# Reading a nanobody interface with a PepSY domain

## The starting design

The starting design is a 114-residue nanobody modelled against a PepSY domain-containing protein from Chlorobiales, or possibly a single domain of that protein.

Target sequence: MKEKPIVDLKEAAQKALDHFYHVSKDAGYQNVAIEEIEKSENGEFWNVTIGYDAPTTDSVYSLSATARRFKILKVDILTEEVVSMKIRTFG

Starting nanobody: QVQLQESGGGLVQAGGSLRLSCAASGSSISNAIVGWYRQAPGKQREFVAISFRSNIDLAGSVKGRFTISRDNAKNTVYLQMNSLEPEDTAVYYCNVFNVKGDYWGQGTQVTVSA

Structure prediction before any mutation:
């Protein structure tokens, strides 16, 4: 049986992006970027923040109006599973 | 076209030091995950050092000996390798990962003699 390596930050970022695109297909999101990658305080997860531009539906006056939004994805460092994806707010 | 060019490899005696460089073109490393991997003959490629912004992830076997850094103005990634051991002998590959792709260099040979 192969040694099971601990998930590194690149593997976590790739998994988080894959999950983000899977659940966000057809949403019209643009300018996707990895904003932060930090290990959780207990060391059990990678917290990957993905930023993106989302279309706003409240602006009838601008065809290209967007707002910057953020999701934080929690990736298990041992299983490589995305265990949550939540809206990240600042402040 | 994204291209990565490694340099700085070579032959060094055990206990010595080398500094690897990876010059990227066609994509900025400023918002990328950058890293170094290595592959010894007959073995799988393994993680050595990975960096994103101020976050650094090092393989246990190189902690305290290797340091990853970057110069965003030169679009270049570095690996400082100190206290080299024969077990560090491998081809070292630069890696740049962002939302647009996963890019690899062609590798630079590092050989550590006893």
């Amino acid at each position: 049986m192969k040694e099971k390596p601990i998930v590194d930050l690149k593997e976590a970022a790739q998994k988080a992006l894959d999950h983000f695109y899977h659940v966000s297909k057809d949403a019209g999101y643009q300018n996707v970027a990895i904003e932060e990658i930090e290990k959780s305080e207990n060391g059990e997860f990678w917290n990957v923040t993905i930023g993106y531009d989302a279309p706003t539906t409240d602006s009838v006056y601008s065809l290209s109006a967007t707002a910057r939004r953020f999701k934080i994805l929690k990736v298990d460092i041992l299983t490589e599973e995305v265990v949550s994806m939540k809206i990240r707010t600042f402040g | 076209q994204v291209q990565l060019q490694e340099s700085g490899g070579g032959l060094v005696q055990a206990g010595g030091s080398l500094r690897l460089s990876c010059a990227a073109s066609g994509s900025s490393i400023s918002n990328a995950i950058v890293g170094w991997y290595r592959q010894a003959p007959g073995k799988q490629r393994e993680f050595v050092a990975i960096s994103f912004r101020s976050n650094i992830d090092l393989a246990g076997s190189v902690k305290g000996r290797f340091t990853i850094s970057r110069d965003n103005a030169k679009n270049t990634v570095y690996l400082q390798m100190n206290s080299l051991e024969p077990e560090d002998t491998a081809v070292y590959y630069c890696n740049v990962f962002n939302v647009k792709g996963d890019y690899w260099g062609q590798g630079t040979q590092v050989t550590v003699s006893a």

Residues are numbered sequentially along each chain, without an antibody numbering scheme. All structures here are computed, as is every verdict on whether binding rises, falls or holds.

The nanobody spans a target helix, which carries Leu9, Lys10, Ala13, Gln14 and Leu17, and a strand running from Ala33 through Lys39. Its CDR2 loop lies along the strand and reaches the start of the helix, while CDR3 covers the helix face and surrounds Lys10. Binder Ile33 in CDR1 touches both elements, and framework Phe47 meets target Asp8.

Each candidate carries one or two substitutions in the nanobody and is compared with the parent, the best design up to that point.

## The helix face and the strand edge

Would dropping Phe97Gln from the panel mean missing a better binder?

Prediction: No, binding declines sharply. In the parent, Phe97 rests against target Lys10, Ala13, Gln14 and Leu17. With glutamine, the complex cannot be modelled reliably. A flexible, polar side chain is probably a poor cover for this largely nonpolar stretch of helix.

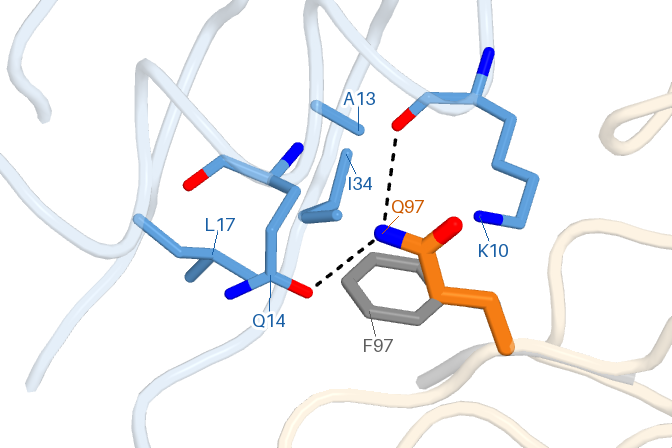
Phe97Gln beside target Lys10, Ala13, Gln14, Leu17 and Ile34, with the old side chain gray, the new one orange and target residues blue. The close-ups each come from a single predicted structure, whose polar contacts are dashed; the discussion ignores those that don't recur across predictions.

Does the Arg53Lys candidate lose affinity for the target?

Prediction: No, affinity is preserved. Lysine keeps both the positive charge and the hydrogen bond to the backbone of target Glu35, so arginine's guanidinium group appears unnecessary.

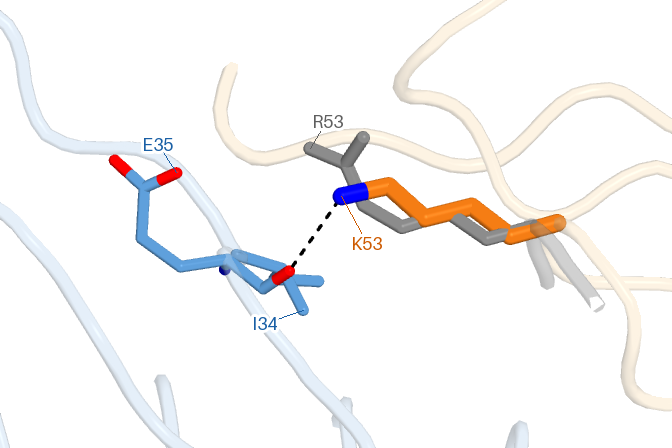
Arg53Lys with target Ile34 and Glu35.

How does Ile50Gln stack up against the parent on binding?

Prediction: Roughly level. Ile50 touches target Asp8, Leu9 and Lys10. Glutamine stays against Asp8 and Leu9 and hydrogen-bonds to the backbone of Leu9 and Lys10. Meanwhile, binder Ile33 loses contact with Leu9, and binder Asp57 loses its bond to the Leu9 backbone. The gains and losses may cancel.

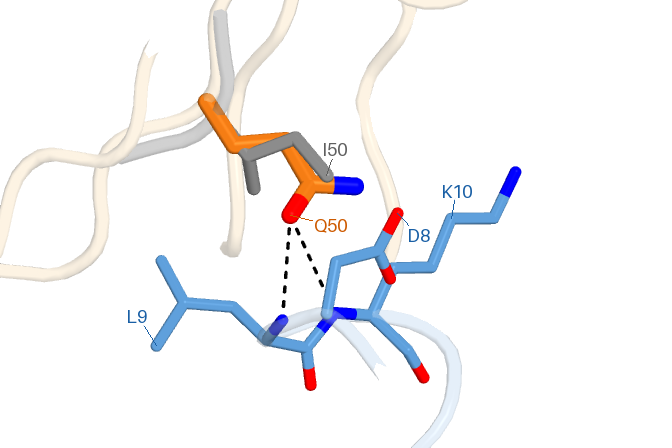
Ile50Gln with target Asp8, Leu9 and Lys10.

Would setting aside Arg53Tyr with Asp102Trp cost us a better binder?

Prediction: No, this pair binds far less well. In the parent, Arg53 bonds to the backbone of target Glu35, and Asp102 forms a salt bridge with target Lys10. The candidate has no dependable binding geometry to inspect. Replacing the lysine's charged partner with a bulky ring is a plausible cause, but either substitution could be responsible.

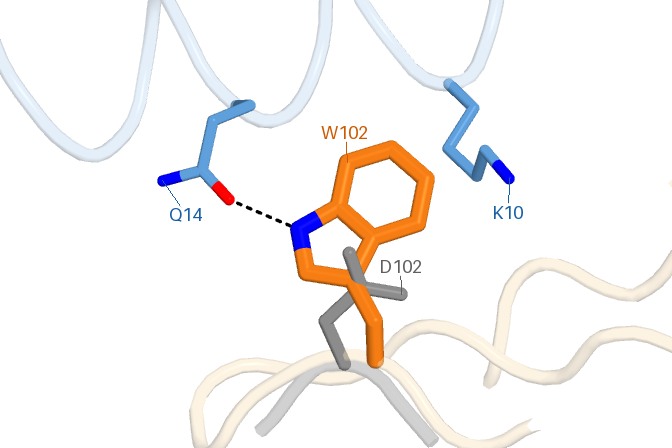
Asp102Trp with target Lys10 and Gln14.

Does Arg53Gln weaken binding?

Prediction: No, it holds about steady. Neutral glutamine retains the bond to the backbone of target Glu35, which suggests that position 53 needs no positive charge, even beside an acidic strand. Binder Asp57 loses its bond to the target Leu9 backbone without evident cost.

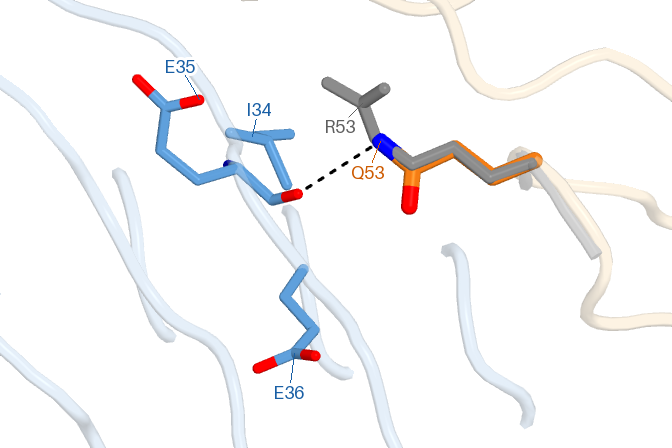
Arg53Gln with target Ile34, Glu35 and Glu36.

Where does Ser51Gly with Asn55Thr stand relative to the parent?

Prediction: Ahead of it. Position 51 has no consistent contact with the target as either serine or glycine. Thr55 keeps the bond that Asn55 makes to the backbone of target Ile37, and adds contact with Leu9 and Ile37. Threonine's hydroxyl and methyl groups plausibly suit a polar backbone beside nonpolar side chains, though the gain belongs to the pair. This candidate becomes the parent.

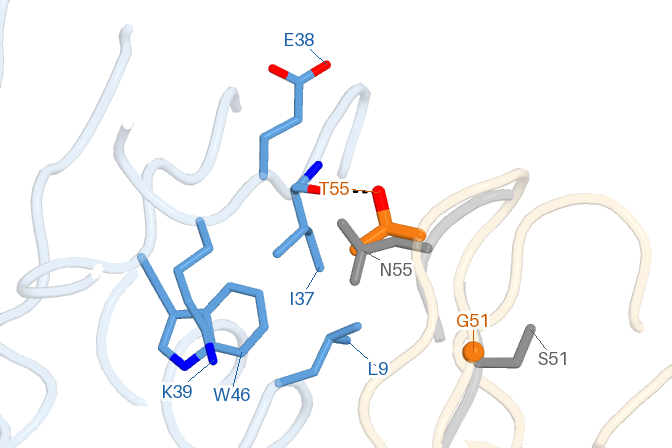
Asn55Thr and Ser51Gly with target Leu9, Ile37, Glu38, Lys39 and Trp46.

## The aromatic positions and CDR1

If we discard Phe52Ile with Phe97Trp, do we miss a better binder?

Prediction: No, binding declines. Phe52 lies along target Ile34, Glu35, Glu36 and Ile37, whereas isoleucine reaches only Ile34 and Ile37. Trp97 keeps the helix contacts, extends to Ile34 and hydrogen-bonds to Gln14. Elsewhere, binder Asp57 lets go of target Leu9, and binder Ile50 of target Asp8. Poorer strand coverage may outweigh what tryptophan adds, or the larger ring may itself disturb the fit.

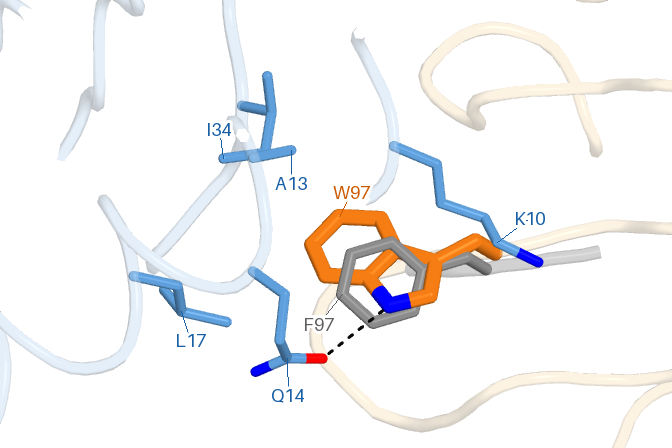
Phe97Trp with target Lys10, Ala13, Gln14, Leu17 and Ile34.

Does the Ala32Asp candidate give up any affinity?

Prediction: No, it gains affinity. Neither alanine nor aspartate at this CDR1 position holds a lasting contact with the target. Binder Phe97 now reaches target Ile34, while binder Ile33 loses touch with target Lys10. An indirect effect on loop shape is possible, but the contacts do not explain the gain. Asp32 joins Gly51 and Thr55 in the new parent.

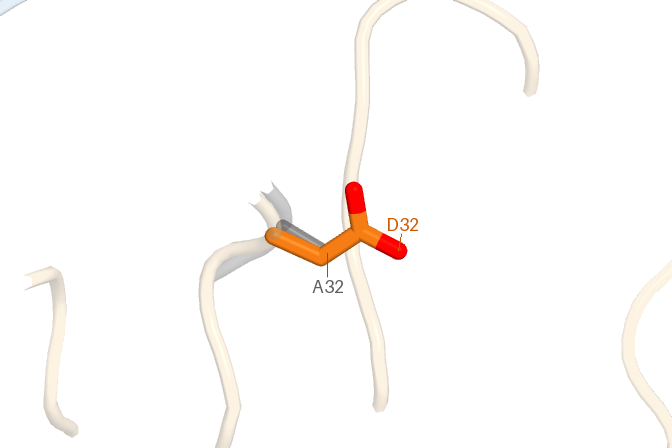
Ala32Asp, with no target residue near enough to be drawn.

## Around Lys10 and along the strand

How does Asn95Thr with Asp102Gln compare with the parent?

Prediction: Far behind it. In the parent, Asn95 touches and hydrogen-bonds to target Lys10, and Asp102 pairs with its charge. Thr95 falls out of contact, and neutral Gln102 only grazes the lysine. Binder Ile33 regains Lys10, but Phe47 and Ile50 leave target Asp8, and Asp57 loses its backbone bond to target Leu9. Depriving Lys10 of both polar partners probably loosens this end of the interface.

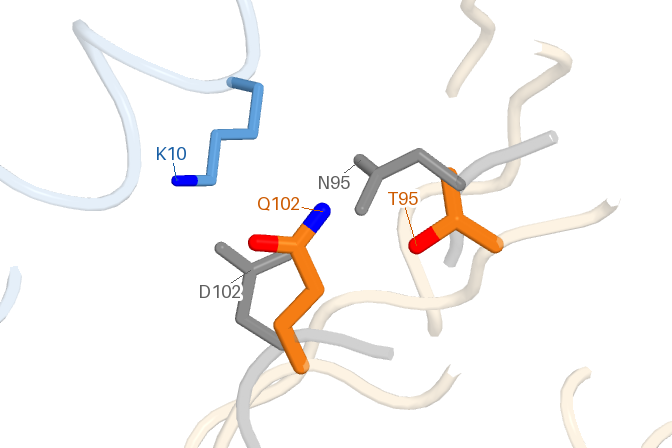
Asp102Gln and Asn95Thr with target Lys10.

Would leaving out Thr55Ala with Val99Ile mean overlooking a better binder?

Prediction: No, binding drops steeply. Ala55 loses the backbone bond to target Ile37 and merely brushes Leu9 and Ile37. Ile99 keeps valine's contacts with target Leu17 and Val32 but not Ala33, and binder Phe97 loses target Ile34. The missing threonine anchor is a reasonable suspect, although crowding by isoleucine cannot be excluded.

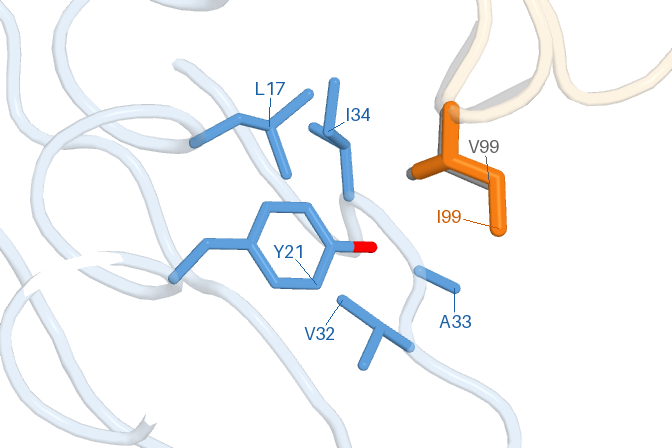
Val99Ile with target Leu17, Tyr21, Val32, Ala33 and Ile34.

Is affinity lost when Gly51Ser is combined with Val99Pro?

Prediction: No, it is preserved. Proline, compact and nonpolar like valine, meets the same target residues: Leu17, Val32 and Ala33. The restored Ser51 stays clear of the target. This hints that Thr55 matters more than Gly51 in the earlier gain, though proline could be masking a cost.

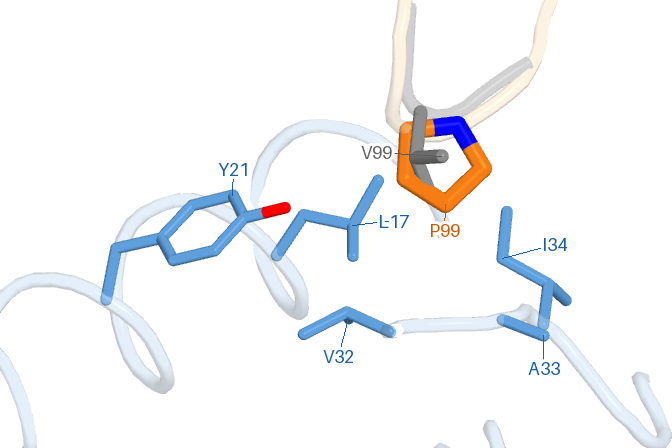
Val99Pro with target Leu17, Tyr21, Val32, Ala33 and Ile34.

How does Arg53Lys measure up now that the parent carries Asp32, Gly51 and Thr55?

Prediction: Roughly level again. Lysine maintains the bond to the backbone of target Glu35. Binder Phe97 slips away from target Ile34, so that contact seems to count for little by itself.

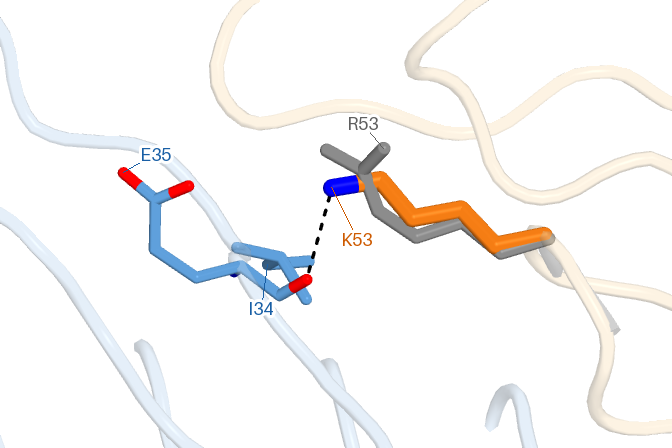
Arg53Lys in this parent, with target Ile34 and Glu35.

Would cutting Arg53Pro with Val99Arg from the panel sacrifice a better binder?

Prediction: No, binding is much weaker. Proline, which cannot donate a hydrogen bond, loses the link to the backbone of target Glu35 and only skims the strand. Arg99 leaves target Leu17, Val32 and Ala33 for Tyr21. The whole nanobody shifts: its Ile33 loses target Leu9 and Ile37, and its Phe47 moves from target Asp8 to Ile6. New contacts, from binder Asn31 to target Ala33 and binder Ser54 to target Glu35, apparently cannot compensate. Either substitution could drive the shift.

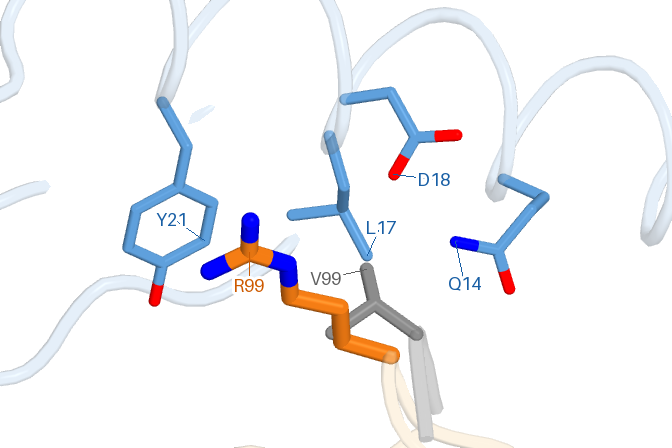
Val99Arg with target Gln14, Leu17, Asp18 and Tyr21, the old binder superimposed on the new pose.

Does Phe52Leu with Phe97Ala lower affinity?

Prediction: Yes, by a large margin. Leu52 keeps target Ile34, Glu36 and Ile37 but loses Glu35. Ala97 gives up the ring's broad coverage, leaving just a faint contact with target Lys10. Binder Thr55 and Asp57 also loosen their hold on target Leu9, and a new salt bridge from binder Arg53 to target Glu35 brings no rescue. Given the Phe97Gln result, the uncovered helix is the likelier cause.

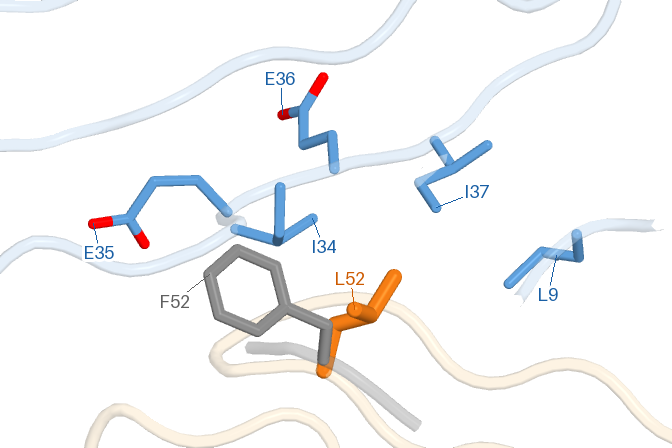
Phe52Leu with target Leu9, Ile34, Glu35, Glu36 and Ile37, the old binder superimposed on the new pose.

## The two ends of the helix

Where does Asp57Pro fall relative to the parent?

Prediction: Behind it. Proline still lies against target Leu9 and Trp46 but lacks aspartate's hydrogen bond to the Leu9 backbone. Binder Ile50 also loses target Lys10. Nonpolar contact alone seems insufficient here, and proline may additionally constrain the binder's backbone.

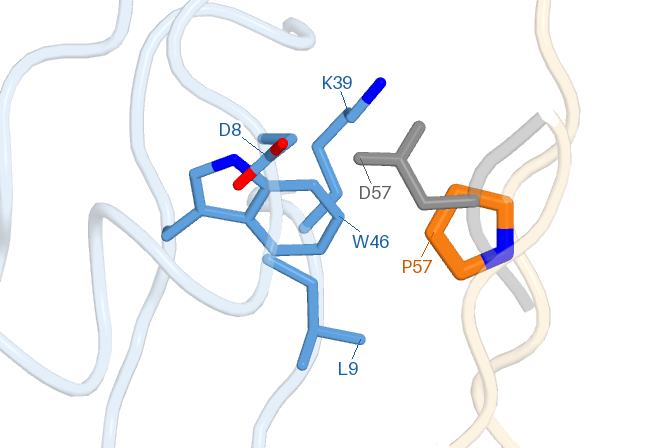
Asp57Pro with target Asp8, Leu9, Lys39 and Trp46.

Would passing over Val99Thr mean missing a better binder?

Prediction: No, it binds about the same. Threonine resembles valine in shape and stays against target Leu17 and Val32. It loses target Ala33 but adds a hydrogen bond to the Val32 backbone, which may offset the cost of a polar group here. Binder Phe97 again loses target Ile34.

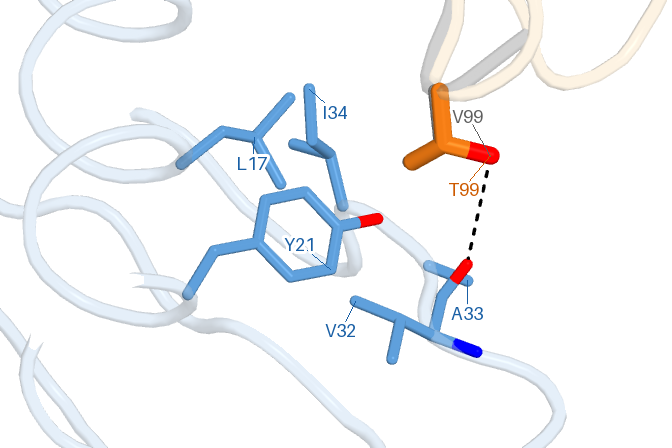
Val99Thr with target Leu17, Tyr21, Val32, Ala33 and Ile34.

Does the Asp57Gly candidate lose affinity?

Prediction: Yes, affinity falls. Glycine gives up both the backbone bond to target Leu9 and the contacts with Leu9 and Trp46, though binder Ile33 regains target Lys10. Both replacements at position 57 thus point to a useful role for aspartate. Its hydrogen bond may not be the whole reason, since the Arg53Gln candidate loses that bond and stays level.

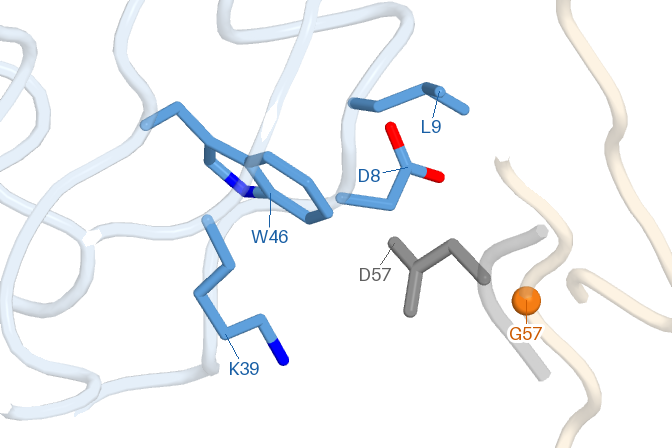
Asp57Gly with target Asp8, Leu9, Lys39 and Trp46.

How does Ile50Val with Asn95Met stack up against the parent?

Prediction: Roughly level. The shorter Val50 keeps target Leu9 but loses Asp8 and Lys10. Met95 lies against Lys10 without asparagine's hydrogen bond, and binder Ile33 and Asp102 gain close contact with that lysine. The bond from position 95 appears dispensable when Asp102 remains and the lysine stays well surrounded.

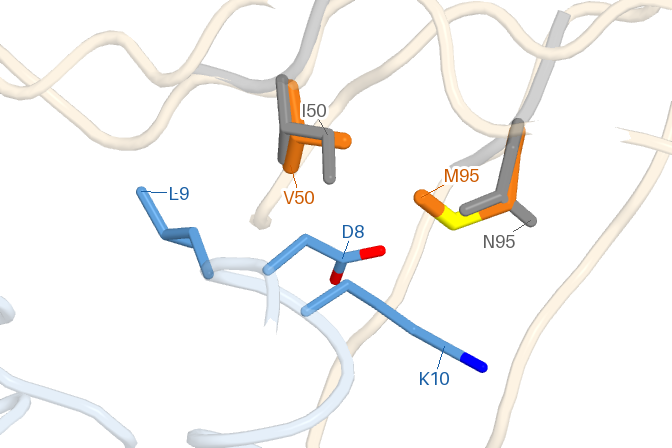
Ile50Val and Asn95Met with target Asp8, Leu9 and Lys10.

## The resulting design

The best design overall carries Ala32Asp, Ser51Gly and Asn55Thr. It is predicted to bind far better than the starting nanobody, and its interface is modelled with confidence.

Final nanobody: QVQLQESGGGLVQAGGSLRLSCAASGSSISNDIVGWYRQAPGKQREFVAIGFRSTIDLAGSVKGRFTISRDNAKNTVYLQMNSLEPEDTAVYYCNVFNVKGDYWGQGTQVTVSA

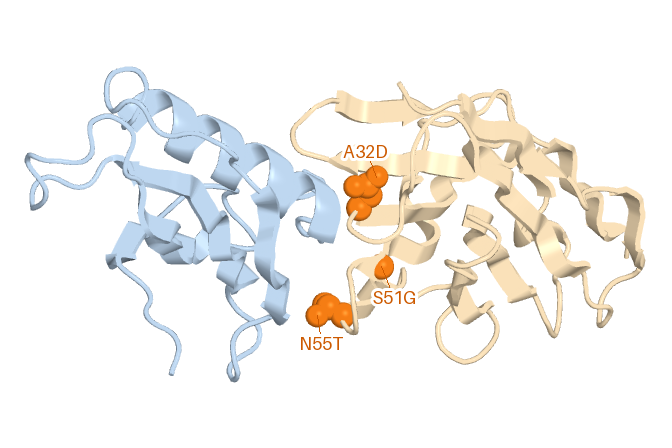
The whole final complex, with the target pale blue, the binder pale orange and side chains that differ from the start as orange spheres.

## What this target wants from a binder

The predictions favor broad nonpolar coverage of both helix and strand. Binder Phe97 has the clearest support, covering the target helix from Lys10 to Leu17. Phe52 appears to do a similar job on the strand, although its replacements come only in pairs. Near target Leu17 and Val32, position 99 suits a compact side chain such as valine, proline or threonine.

They also favor well-placed polar anchors: Asp102 opposite target Lys10, Thr55 at the backbone of target Ile37, and Asp57 beside target Leu9 and Trp46. Of these, only Asp57 is tested alone. Position 53 accepts arginine, lysine or glutamine, each bonding to the backbone of target Glu35, and positions 50 and 95 allow some variety. Binder Asp32 is favored despite lying outside the contact surface.

The predictions argue against glutamine at 97 and against proline or glycine at 57. Paired substitutions add less certain warnings: avoid shrinking the aromatic side chains, removing the charge at 102, trimming 55 to alanine, or combining proline at 53 with arginine at 99.